The starting design is a 63-residue minibinder with three helices and a long loop after the first, and it has no well-defined position on its target, the allosteric (dimerisation) domain of a Mycobacteriales LeuA (2-isopropylmalate synthase) family protein. All structures and binding outcomes here are computed, not measured.

Target sequence: MHSSTTIPPRTDPFTDRFGVPLPRGLREEAGEMSWTSFCQTYERHAGSLRLGQWSENDGIYQATLAIGERIESSTAAACGPMAALTAMLSERGIRMETLSFHQLRDGDQTFTFVRGTNGASTAWAMGRAHDAIASSLRAVTACANRLAC

Starting design: RKITYKDIAEALFEYYNGHVPGYVISYDPEDPNEEEEENLEKLLKRYEEEKGISKEEFIERLR

Substitutions are always in the binder, and each trial is compared with the parent sequence, meaning the best design so far.

## Trial 1: E30H

E30H is predicted to be deleterious. It trades a negative charge in the long loop for a mostly neutral ring. Neither version docks reliably, so contacts cannot explain the difference.

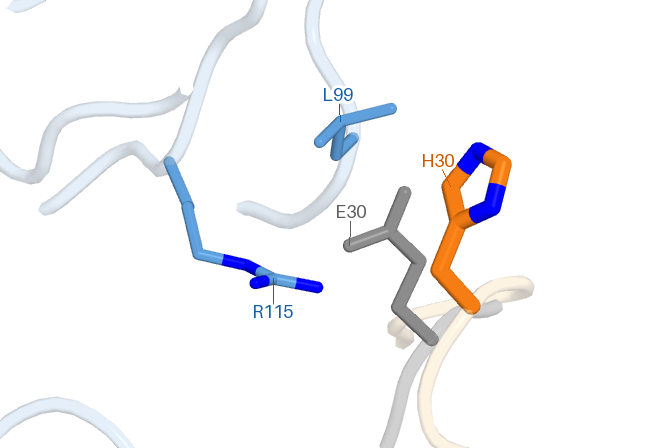
E30H near target L99 and R115, with the old side chain gray, the new one orange and target residues blue. These views use one predicted model apiece and draw its polar contacts as dashes; some don't hold up in repeat predictions, and the text doesn't count them.

## Trial 2: K6R, A9I, E10D, D31W

Together, K6R, A9I, E10D and D31W are expected to reduce affinity. The first helix keeps its charges but changes shape, and the loop swaps an acid for a bulky aromatic. No dependable interface emerges.

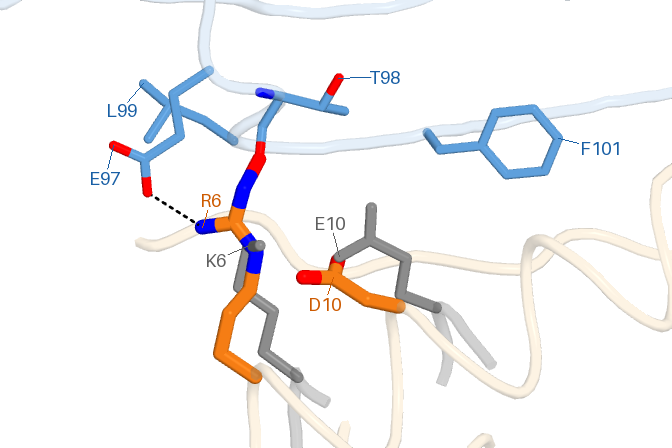
K6R and E10D beside target E97, T98, L99 and F101.

## Trial 3: A9K, E10D, Y27F, E30D

The combination A9K, E10D, Y27F and E30D is predicted to weaken binding. It adds a positive charge, shortens two acids and removes a loop hydroxyl, leaving the placement uncertain.

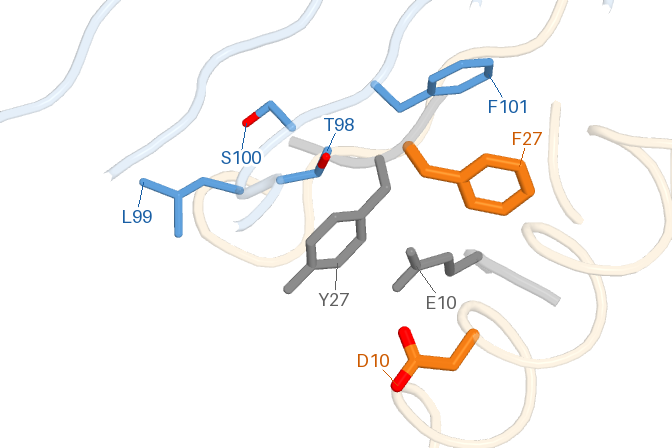
Y27F and E10D with target T98, L99, S100 and F101.

## Trial 4: D28N

D28N is predicted to be deleterious. The loop side chain keeps its size and loses its charge, but without a settled pose the cause is unclear.

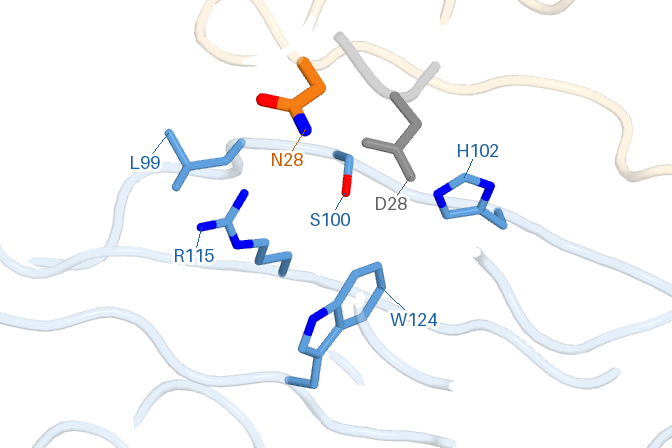
D28N near target S100, H102, R115 and W124.

## Trial 5: E14K, Y27S, D28Q, D31E

E14K, Y27S, D28Q and D31E are expected to reduce affinity as a set. The binder becomes less acidic and loses a loop aromatic, and it still finds no consistent site.

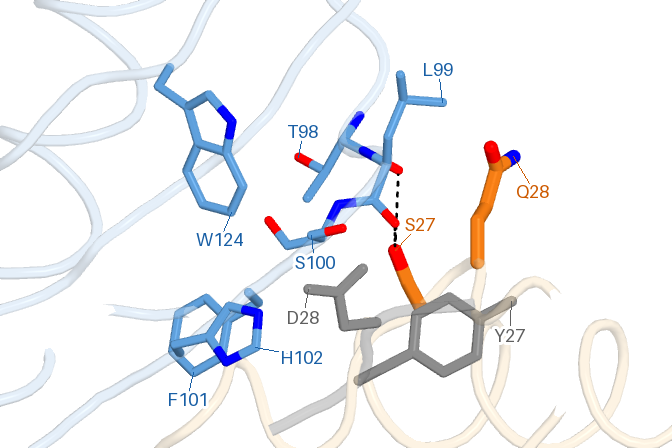
Y27S and D28Q alongside target L99, S100, F101 and H102.

## Trial 6: Y27I, D28L

Pairing Y27I with D28L is predicted to weaken binding. Two branched hydrophobic side chains in the loop fail to anchor it. The starting design remains the parent sequence.

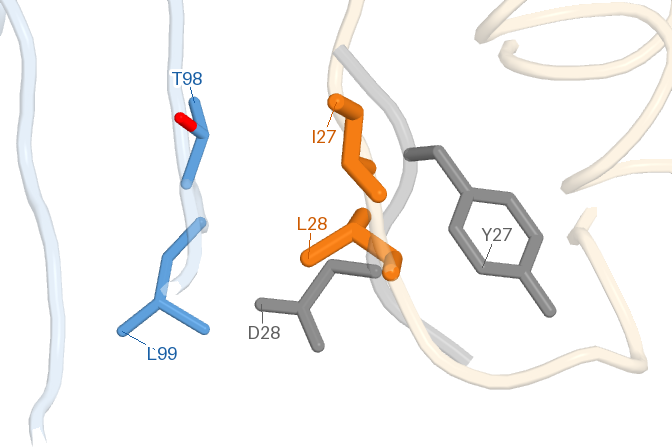
Y27I and D28L near target T98 and L99.

## Trial 7: E14Y

E14Y is predicted to be neutral. A defined pose does appear, with the first-helix tyrosine hydrogen bonding to target E56 and resting against that residue, P81 and I133. These contacts bring no net gain, and the substitution is not kept.

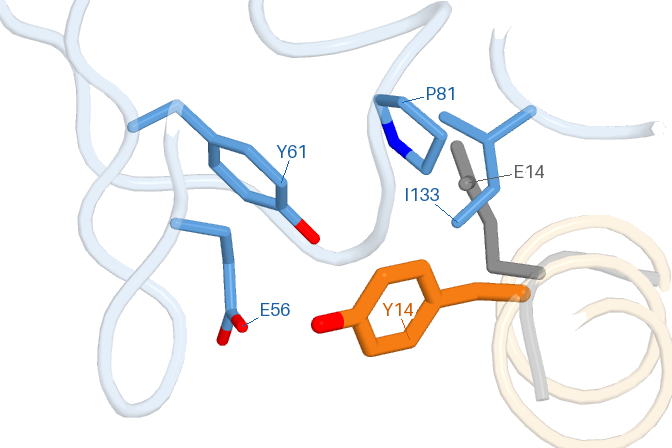
E14Y among target E56, Y61, P81 and I133.

## Trial 8: N17P

N17P is expected to enhance affinity greatly. The binder now docks in a defined way, although the proline itself makes no lasting contact with the target. Proline restricts the backbone, so it may hold the loop just after the first helix in a shape that suits docking.

This becomes the parent sequence. Its first helix lies against target P81, M82 and F101, while its loop pairs, backbone to backbone, with the target strand carrying F101 and Q103.

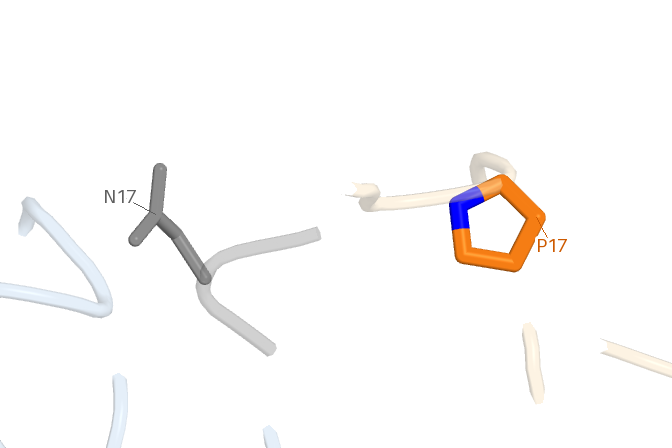
N17P, with no target residue close enough to be drawn.

## Trial 9: E30W

E30W is predicted to be strongly deleterious. Binder E30 forms a salt bridge with target R115, which tryptophan cannot replace, and the docking becomes unreliable. The charge pair probably helps secure this end of the loop.

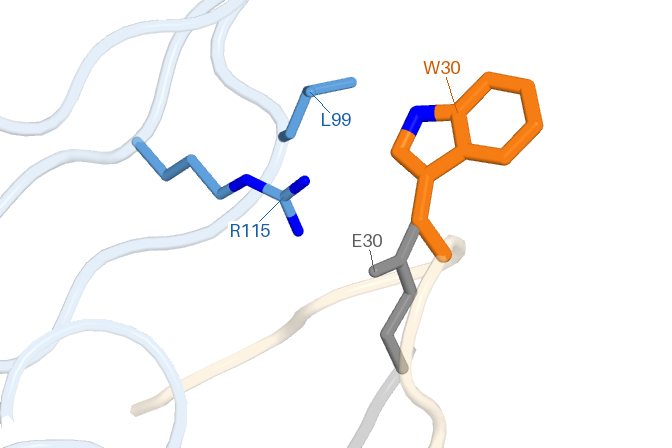
E30W next to target L99 and R115.

## Trial 10: D7V, F13S, Y23F, E30D

D7V, F13S, Y23F and E30D together are predicted to weaken binding sharply. In the parent sequence, D7 touches target C79, F13 covers a patch including target P81, M82 and F101, Y23 hydrogen bonds to the backbone of target P21, and E30 reaches target R115.

The variant loses its defined pose. Serine would leave that largely hydrophobic patch uncovered and aspartate has less reach, but no single substitution can be blamed.

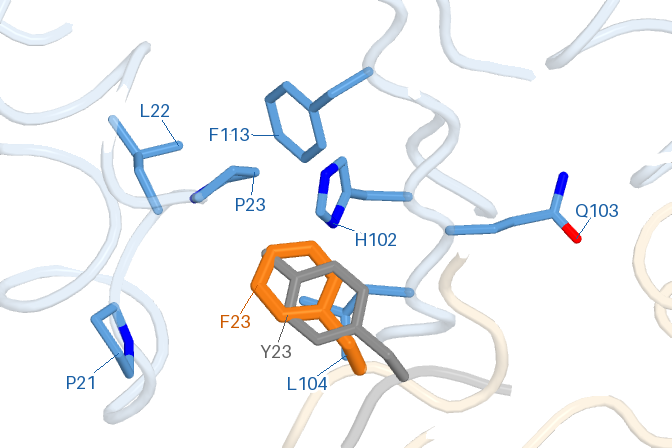
Y23F with target P21, P23, H102, L104 and F113.

## Trial 11: Y16N, I25Y, S26R, L62G

A large drop in affinity is expected from Y16N, I25Y, S26R and L62G. Beforehand, Y16 leans on target R105, I25 sits against target F101, S26 hydrogen bonds to target H102, and L62 only grazes target C79. Afterwards no pose holds. Larger side chains at 25 and 26 may crowd the strand pairing, and glycine may loosen the third helix.

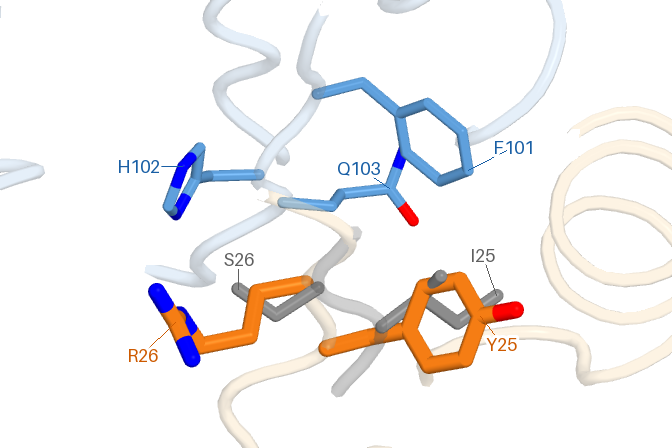
I25Y and S26R against target F101, H102 and Q103.

## Trial 12: K6E, Y16F, V24K, Y27F

The set K6E, Y16F, V24K and Y27F is predicted to be highly deleterious. K6 hydrogen bonds to target T98, Y16 contacts target R105, and the backbones of V24 and Y27 pair with target Q103 and F101 respectively. The variant has no stable placement. Glutamate cannot donate hydrogen bonds as lysine does, making K6E a plausible but unproven cause.

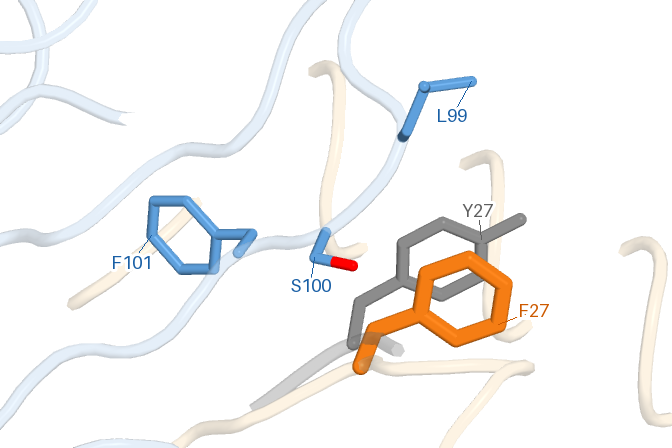
Y27F beside target L99, S100 and F101.

## Trial 13: F13I, H19Y

F13I with H19Y is predicted to strengthen binding considerably. Like the phenylalanine, I13 contacts target P81, M82 and S136, but it exchanges target F101 and Q103 for A132 and I133. Neither residue at position 19 holds a steady contact.

Elsewhere, binder E10 gains a hydrogen bond to the backbone of target M82, and binder Y23 settles against target P21. The smaller isoleucine may let the helix seat better, though its effect is not isolated. Both substitutions enter the parent sequence.

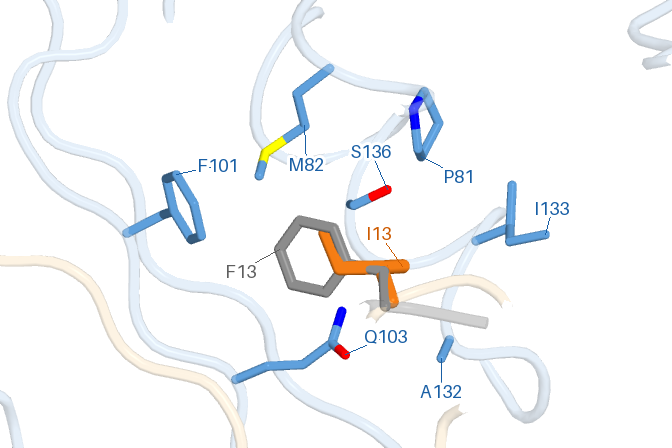
F13I among target P81, M82, F101, A132, I133 and S136.

## Trial 14: Y23L

Y23L is expected to reduce affinity. The tyrosine hydrogen bonds to the backbone of target P21 and also contacts target H102, Q103, L104 and F113, whereas leucine merely brushes target R105. Binder K6 and E10 each lose a hydrogen bond too, suggesting that this loop change disturbs the seating of the helix.

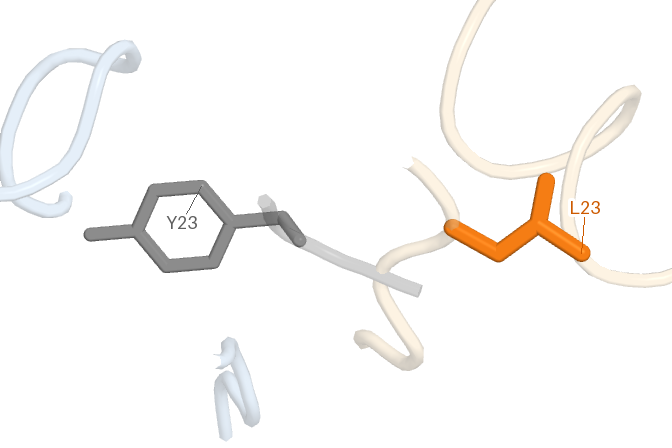
Y23L, with no target residue near enough to be shown.

## Trial 15: K6N, E36L

K6N and E36L are predicted to weaken binding severely. K6 hydrogen bonds to both the backbone and side chain of target T98 and lies along target F101, while E36, in the second helix, only skims target H102. With the pose now undefined, asparagine's shorter reach is the likelier explanation, though the two are not tested separately.

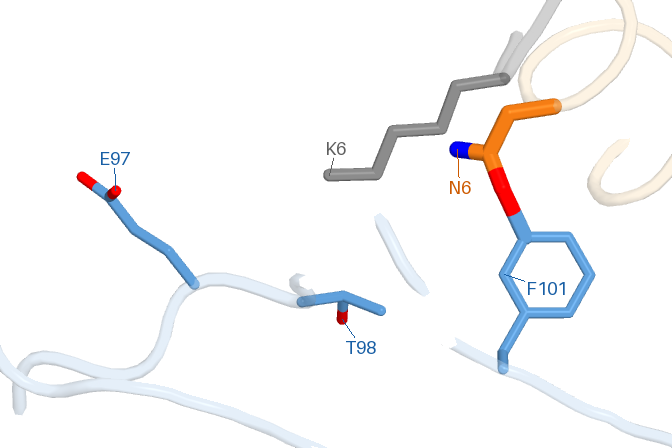
K6N near target E97, T98 and F101.

## Trial 16: E10L

E10L is predicted to be very deleterious. E10 hydrogen bonds to the backbone of target M82 and A83, at the start of a helix, where exposed amide groups suit a carboxylate. Leucine could offer hydrophobic contact but cannot accept those bonds, which probably explains why reliable docking disappears.

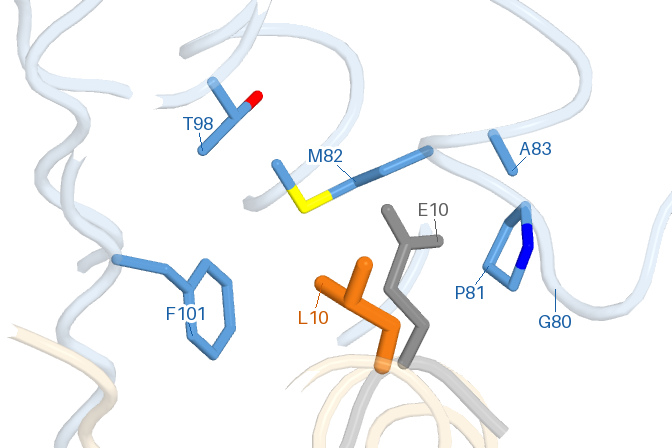
E10L facing target G80, P81, M82, A83 and F101.

## Trial 17: Y23F, V24P, E36I, K42R

Y23F, V24P, E36I and K42R are predicted to be beneficial together. F23 gives up the tyrosine's contacts, so these are evidently not indispensable. P24 rests on target L104, where valine had a backbone hydrogen bond with target Q103. I36 and R42 make no persistent contact.

Binder I13 gains target F101 and Q103, and binder E14 meets target E56, while binder Y16 and Y27 lose touch with target R105 and L99 respectively. Proline may stiffen the loop in a useful shape, but the credit cannot be divided. All four are carried forward.

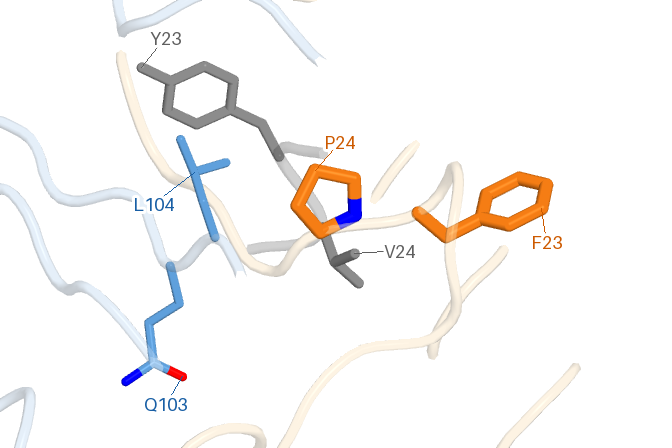
Y23F and V24P near target Q103 and L104.

## Trial 18: K6H, E10H, E14N, Y19F

K6H, E10H, E14N and Y19F are expected to reduce affinity drastically. In the parent sequence, K6 and E10 make their anchoring hydrogen bonds, E14 hydrogen bonds to target Y61, and Y19 now lies against target L104 and R105. The variant no longer docks consistently. Any relief of repulsion between E14 and target E56 is probably outweighed by replacing both anchors.

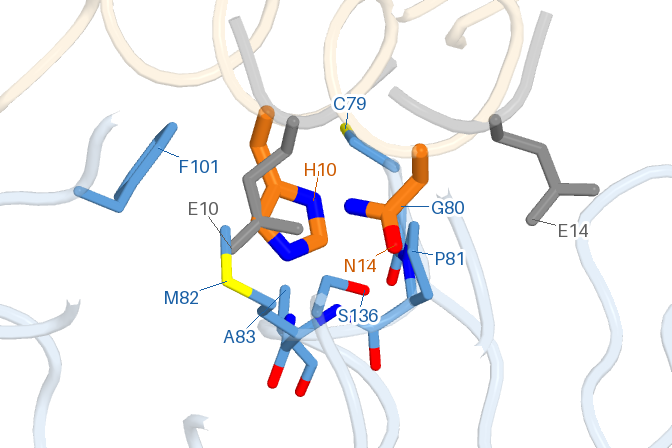
E14N and E10H, overlaid on the earlier pose, with target C79, P81, M82, A83 and F101.

## What this target favors

The best design comes from trial 17 and carries F13I, N17P, H19Y, Y23F, V24P, E36I and K42R. It has a well-defined modelled interface and is predicted to bind far more strongly than the start.

Final design: RKITYKDIAEALIEYYPGYVPGFPISYDPEDPNEEIEENLERLLKRYEEEKGISKEEFIERLR

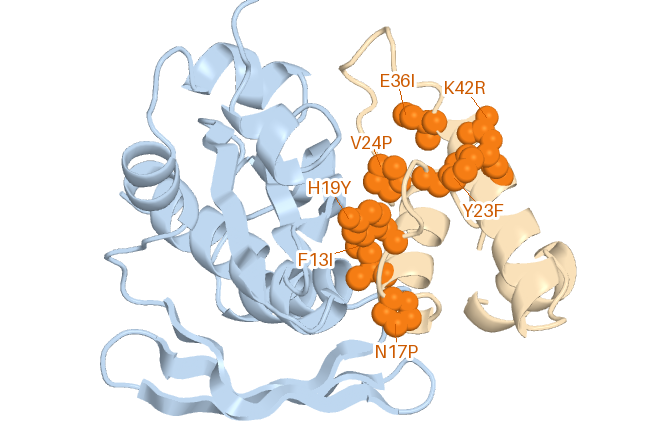
The final complex, with the target pale blue, the binder pale orange and side chains that differ from the start as orange spheres.

On the first helix, the predictions favor a long hydrogen-bond donor at position 6 for target T98, glutamate at 10 for the backbone of target M82 and A83, and a compact hydrophobic residue at 13 for target P81 and F101.

In the loop, they favor proline at 17, possibly also at 24, and a backbone at 25 and 27 free to pair with target Q103 and F101. Acidic side chains suit the far end, where D28 hydrogen bonds to target H102, and E30 and D31 form salt bridges with target R115 and R24 respectively.

The clearest things to avoid are hydrophobic replacements for E10 or E30, and leucine at 23. Replacing K6 or enlarging positions 25 and 26 also looks unfavorable, though that evidence comes only from combined substitutions.